Biochemist: The target is a bacterial four helix bundle protein.

Target sequence: MKEYTKRRNINRGYMKLEVWQDAMELFKLTSGIMCGTPNVDFRLRGQILGSAQSIASNIAEGYCRRSINEYLYFLNVALGSSGEVMTRVIGVKLIGQLREKDFESFDELHYKVENKLLALVKSLQAKRSDAV

Starting minibinder sequence: DDEFEFSPEDQQILAQFRRAKRQLVRQIDSDGANPARILRLLRELFRLKRAWFMADSAEERRRVRSAFERLLDELNQ

Predicted complex (target, then binder):
Amino acid sequence: MKEYTKRRNINRGYMKLEVWQDAMELFKLTSGIMCGTPNVDFRLRGQILGSAQSIASNIAEGYCRRSINEYLYFLNVALGSSGEVMTRVIGVKLIGQLREKDFESFDELHYKVENKLLALVKSLQAKRSDAV
Amino acid sequence: DDEFEFSPEDQQILAQFRRAKRQLVRQIDSDGANPARILRLLRELFRLKRAWFMADSAEERRRVRSAFERLLDELNQ
């Protein structure tokens, strides 16, 4: 697990979440793949990188909120961004601009991140149901 | 902290979503591939996957499953 900072407070705990760490790695991988695919349309490249970045940023924003329902709201937005980045990357593959090895690497890490997101959603839903 | 185990039902639906995604990706290489159709079905697939896990009731889950089965029917045409 990467340590991005030595400083700690209650709002910085999201950096210890495996799902946030893996989402940051997915953004790094996506950025590297886009650097290696120079023919990808300028607007599509920006949308792919923005969608990949939004996964981690929405995890962090939800973590910093005060309620489980707010946290779930931002995780739902992160899941939306997860679906968008995969669809757009498949779009690059559709037009013959993505190497098969790059798609496979992206798909494997994306699958890991998305499953961890879904697990976090289920965990929070269970906590919400236990609240009385 | 994210070690939650999925229920058998969640595991089944995740496997079905993954198979549908793989089938759509395989269609990229087929003769007569329709990019707009593939992308539309992928967006719907990910929307339904998200809706399944965000659902708050058995009734909402049944509606999502029905929509997913309609998507699978279209995918197999």

Structural biologist: All the structures and binding effects here are predicted by computation, not measured.

Biochemist: The first step is M54→E, in the binder's second helix. What happens?

Structural biologist: The modelled interaction gets much weaker, so the starting design remains the reference, our best so far. M54 nestles against target L72, N76 and V121, whereas the glutamate version cannot be placed reliably on the target. Burying a charge in that largely hydrophobic patch is probably costly.

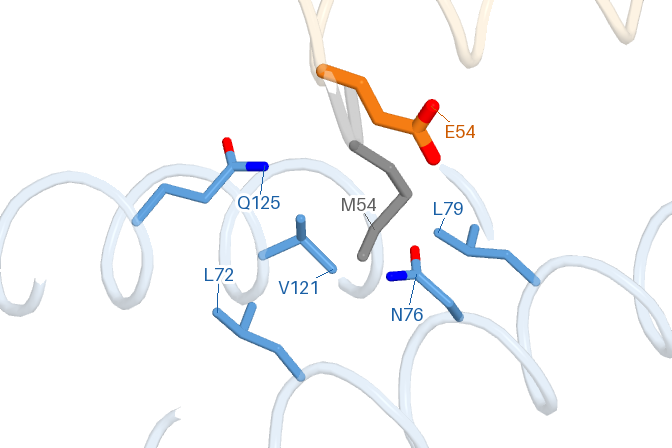
Binder M54→E, with the old side chain gray, the new one orange, and target L72, N76 and V121 among the blue residues. Each close-up shows one of several predicted models, with close polar atoms joined by dashes; the text counts only contacts that most of the models share.

Biochemist: What about binder F6→W in the opening loop, with L39→A and K49→Y in helix 2?

Structural biologist: Together they greatly weaken the modelled interaction. F6 contacts target L118, A119 and K122, L39 meets target L94, and K49 forms a salt bridge with target E114. The variant has no dependable bound arrangement, so I cannot single out a cause.

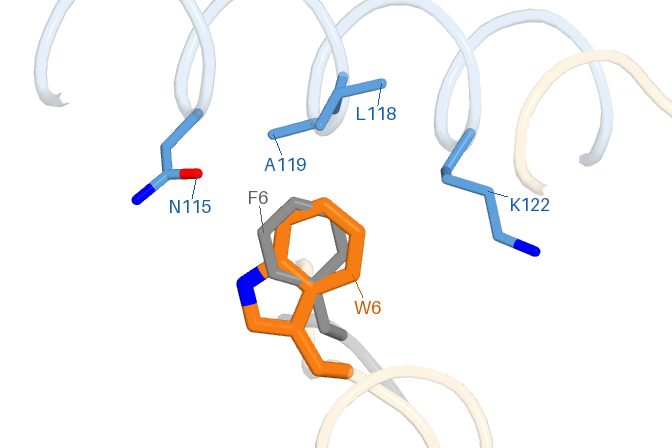
Binder F6→W beside target L118, A119 and K122.

Biochemist: And F4→Y, in the binder's opening loop?

Structural biologist: The modelled strength is about the same, so the reference stands. F4 lies against target A119, K122 and S123, while tyrosine keeps only K122. This loop may have some freedom in how it sits.

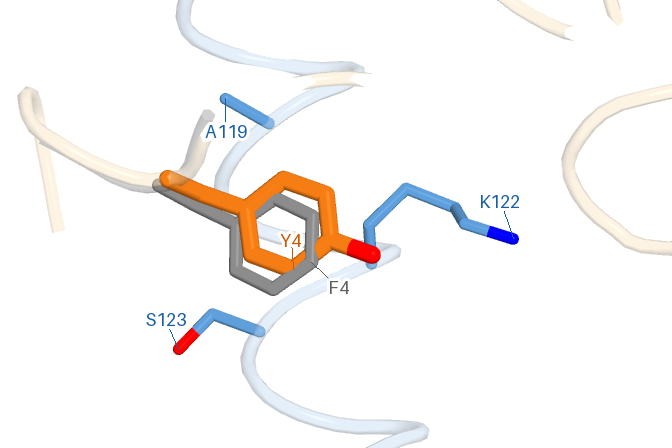
Binder F4→Y with target A119, K122 and S123.

Biochemist: Next come K49→R, R50→T and F53→M, all in binder helix 2.

Structural biologist: The modelled interaction becomes far weaker. R49 keeps the salt bridge to target E114. M53, like F53, touches target L118 and K122 and hydrogen-bonds through its backbone to Q125. T50 retains target L79 but loses arginine's contact with G80 and hydrogen bond to N76. Its shorter reach may matter, though this step does not isolate it.

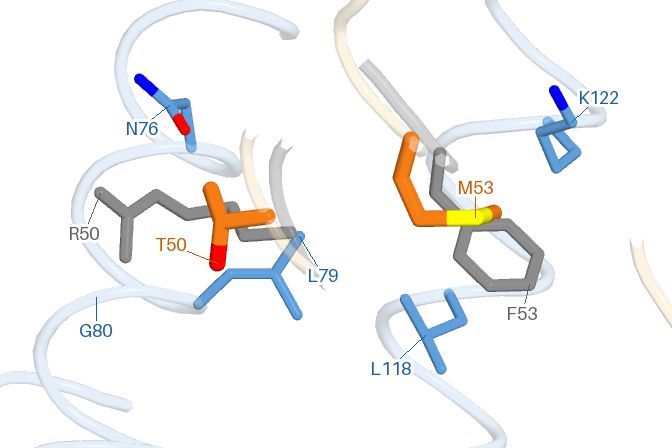
Binder F53→M and R50→T near target N76, L79, L118 and K122.

Biochemist: What does D1→S do at the binder's tip?

Structural biologist: It leaves the modelled interaction essentially unchanged and is not kept. Aspartate has no lasting partner, and serine only grazes target L17.

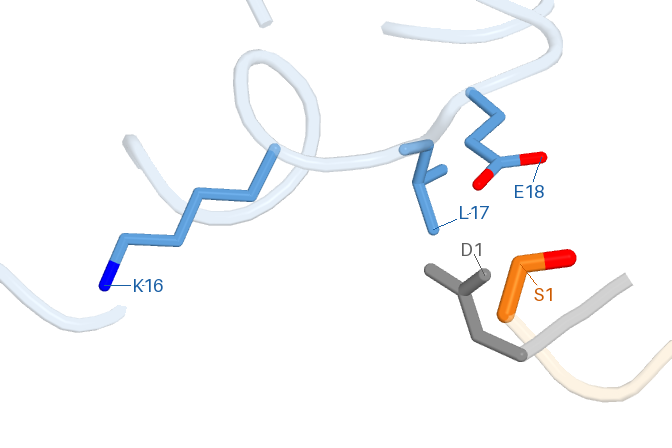
Binder D1→S near target K16, L17 and E18.

Biochemist: And its neighbour, D2→E?

Structural biologist: Predicted strength holds level, and the reference stays. Binder D2 hydrogen-bonds to the backbone of target V19 but sits near the like-charged E18. Glutamate does neither, so losing a bond and relieving a repulsion may cancel out.

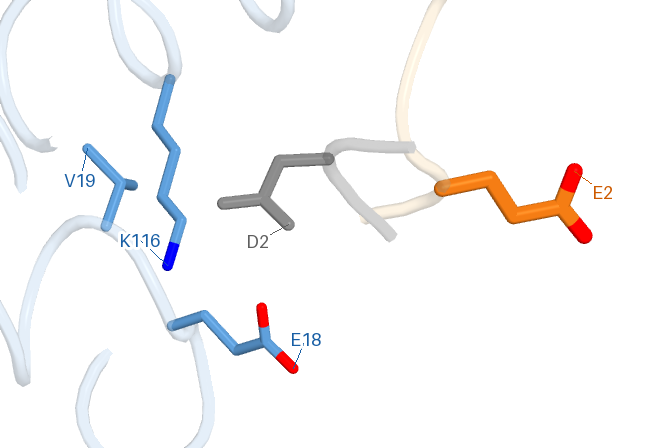
Binder D2→E with target E18, V19 and K116.

Biochemist: How does I28→L fare, in binder helix 1?

Structural biologist: The modelled interaction weakens. Isoleucine rests against target K93 and L94, while leucine reaches only L94, and binder I38 loses its own contact with L94. These side chains are equal in size, so the branching pattern seems to matter.

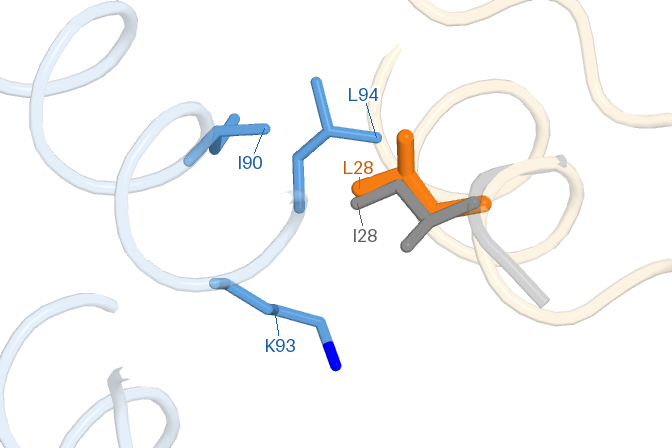
Binder I28→L beside target I90, K93 and L94.

Biochemist: Suppose the binder takes R18→M and I28→M in helix 1, plus F53→W.

Structural biologist: That gives a weaker modelled interaction. M18 still touches target Y111 but lacks arginine's hydrogen bond to it. M28 gains target I90 as binder V25 loses it. W53 adds target V121 and a hydrogen bond to the backbone of L118. Added contacts do not guarantee a better fit, and the individual effects remain unresolved.

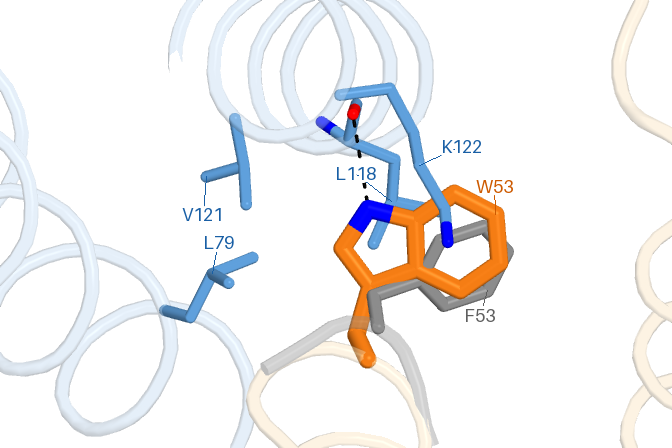
Binder F53→W with target L118, V121 and K122.

Biochemist: What about L14→K, in binder helix 1?

Structural biologist: The modelled interaction gets stronger, and this becomes the reference. Leucine only brushes target N115 and L118, whereas lysine hydrogen-bonds to N115. A long side chain with a polar tip apparently suits that amide better than a poorly packed hydrophobic one.

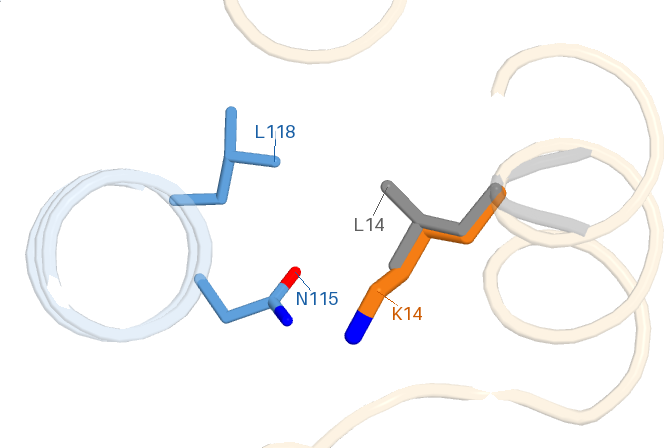
Binder L14→K beside target N115 and L118.

Biochemist: And P35→V, early in binder helix 2?

Structural biologist: It weakens the modelled interaction. Both residues touch target L94, so the contacts don't explain it. Proline may help set the shape of the helix's start.

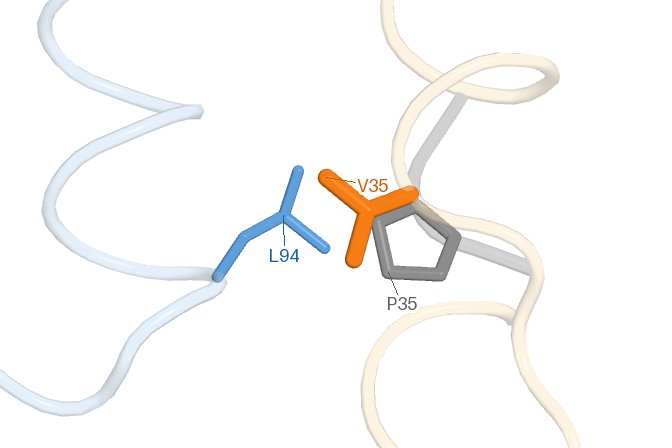
Binder P35→V next to target L94.

Biochemist: The next step combines binder D2→E, M54→F and, in helix 3, L75→I.

Structural biologist: The modelled interaction comes out weaker. D2, which meets target N115 in this reference, gives way to a glutamate skimming target K116 and A119. F54 keeps methionine's partners and adds target L79, but binder D56 loses its salt bridge to target R128. Binder position 75 has no stable contact either way. The lost bridge may contribute, but no single replacement can be blamed.

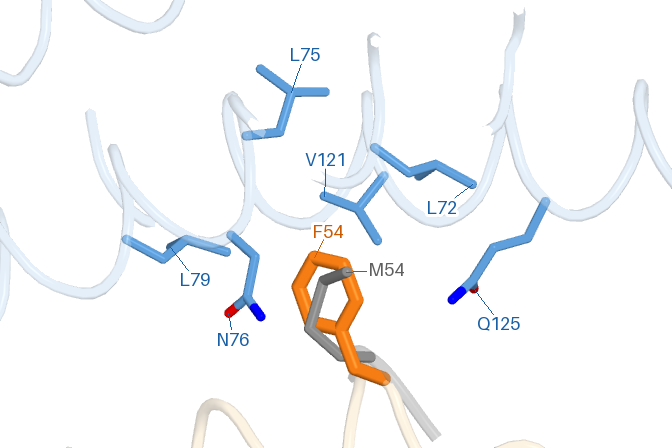
Binder M54→F among target L72, N76, L79 and V121.

Biochemist: What does binder R50→Q do alone?

Structural biologist: The modelled interaction loses strength. Glutamine hydrogen-bonds to target N76, including its backbone, and still touches L79, but no longer reaches G80. Binder R43 also loses target T87. Arginine's length or charge seems to offer something that hydrogen bonding alone cannot.

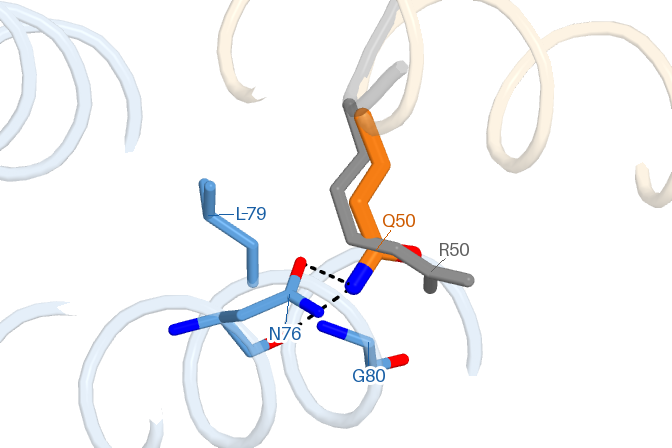
Binder R50→Q with target N76, L79 and G80.

Biochemist: And R50→Q together with binder F6→L and K14→L?

Structural biologist: Here the modelled interaction is much weaker. L6 loses the ring's contact with target L118. L14 touches that leucine but gives up the hydrogen bond to target N115. Q50 again misses target G80, and binder M54 loses target L72. Several losses plausibly add up.

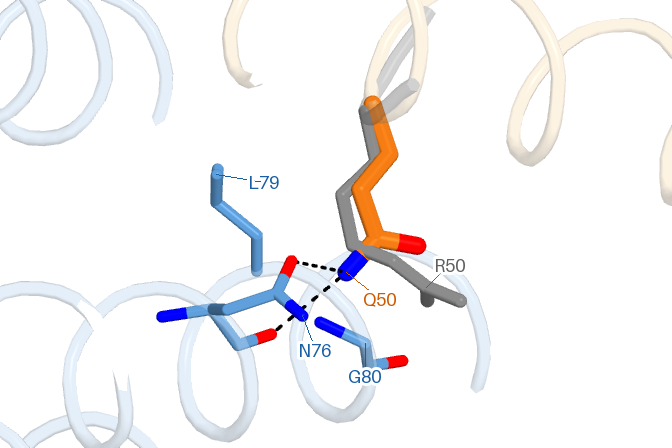
Binder R50→Q beside target N76, L79 and G80.

Biochemist: How about binder F4→Y, K21→F in helix 1, and G32→N in the following loop?

Structural biologist: The modelled interaction strengthens, and all three enter the reference. F21 trades lysine's salt bridge with target D107 for packing against M86, I90 and D107. Binder R18 and R22 now pair with target D107, and R22 with target E104 too. Y4 lies along target A119, K122 and S123, where F4 has no firm contact in the previous reference, while binder position 32 remains unengaged. Binder V25 and R50 shed some packing. The ring at 21 may cover hydrophobic surface while the arginines satisfy the acids, but its effect is not isolated.

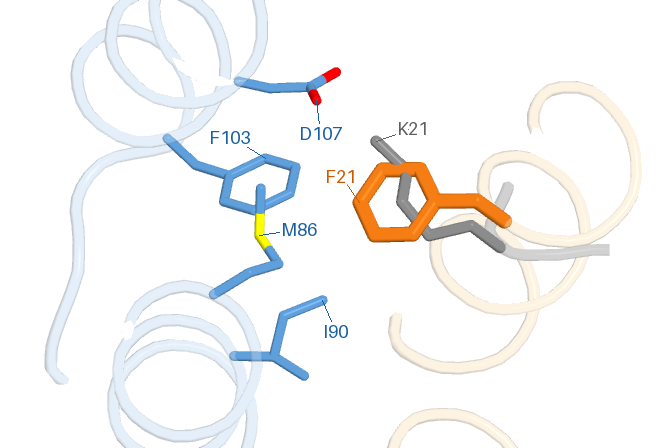
Binder K21→F among target M86, I90, F103 and D107.

Biochemist: What follows from binder Y4→I, P35→M and K49→Y?

Structural biologist: A weaker modelled interaction. I4 loses tyrosine's contacts, M35 adds target I95, and Y49 lies against target E114 and L118 without lysine's salt bridge. The bridge from binder R22 to target E104 also goes. The new packing may not repay the lost charge pairs and loop contacts.

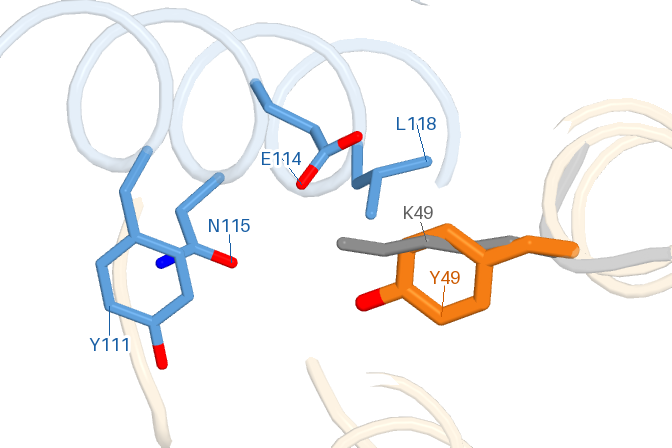
Binder K49→Y near target E114 and L118.

Biochemist: And binder M54→Y by itself?

Structural biologist: There is little change in modelled strength, so M54 stays. Tyrosine keeps target L72, N76 and V121 and adds hydrogen bonding to the target backbone. However, binder R50 loses its bond to the backbone of target N76, and binder D56 its bridge to target R128. Gains and losses may balance.

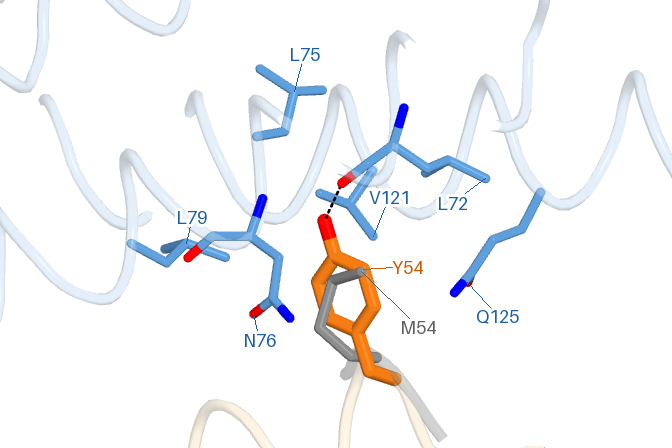
Binder M54→Y among target L72, N76 and V121.

Biochemist: What if the binder carries R22→N, R50→Q and M54→S?

Structural biologist: The modelled interaction weakens sharply. N22 forfeits the salt bridges to target E104 and D107, and Q50 loses target G80. S54 hydrogen-bonds to target N76 but leaves L72 and V121. Binder F46 also loses target H110 and E114. These shorter side chains probably sacrifice both charge pairing and hydrophobic burial.

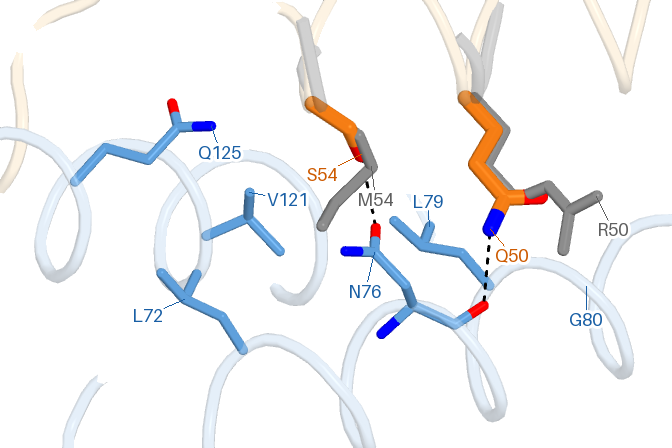
Binder R50→Q and M54→S with target L72, N76, G80 and V121.

Biochemist: And binder D2→R, F6→E and P35→V?

Structural biologist: They make the modelled interaction far weaker. R2 escapes target E18, forming a salt bridge to D130 and a backbone hydrogen bond to S123. But E6 loses the ring's contacts with target L118, A119 and K122, and binder K14 loses its bond to target N115. V35 still touches target L94, though it is unfavorable alone. Exchanging the ring for a charge likely adds to that cost.

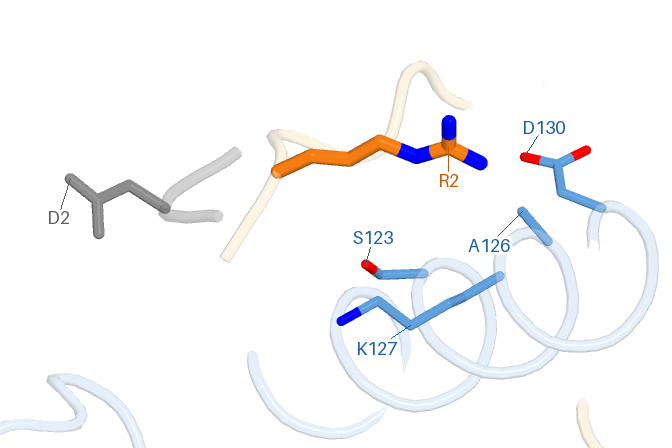
Binder D2→R near target S123 and D130, with the old binder laid onto the new pose.

Biochemist: Which design is best overall?

Structural biologist: The one carrying F4→Y, L14→K, K21→F and G32→N. Its modelled interaction is much stronger than the starting design's, and its interface is predicted with confidence.

Final sequence: DDEYEFSPEDQQIKAQFRRAFRQLVRQIDSDNANPARILRLLRELFRLKRAWFMADSAEERRRVRSAFERLLDELNQ

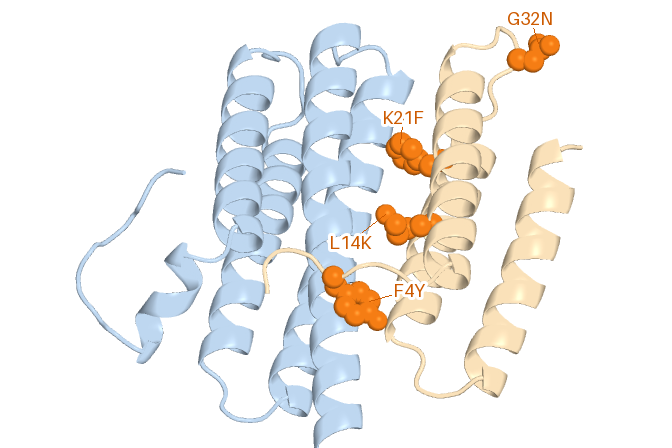
The final complex, with the target pale blue, the binder pale orange and the changed side chains as orange spheres.

Biochemist: So what does this target want from a binder?

Structural biologist: The predictions favor broad hydrophobic coverage. Binder F6 and F53 lay aromatic rings against target L118 and K122, with binder Y4 nearby. Methionine or tyrosine at binder 54 covers target L72 and V121. Binder F21, L42 and F46 cover the patch around target M86 and I90, while binder I28, P35, I38 and L39 surround target L94.

Around that packing, they favor long, positive binder side chains: K14 for target N115, R18 and R22 for the acidic patch at target D107 and E104, K49 for target E114, and R50 along target N76 to G80. Binder D10 and D56 supply negative partners for target K122 and R128.

They argue against glutamate at binder 54, leucine at 28, valine at 35 and a shorter side chain at 50. Replacing binder F6, R22 or K49 also looks risky, although that evidence comes only from combined replacements.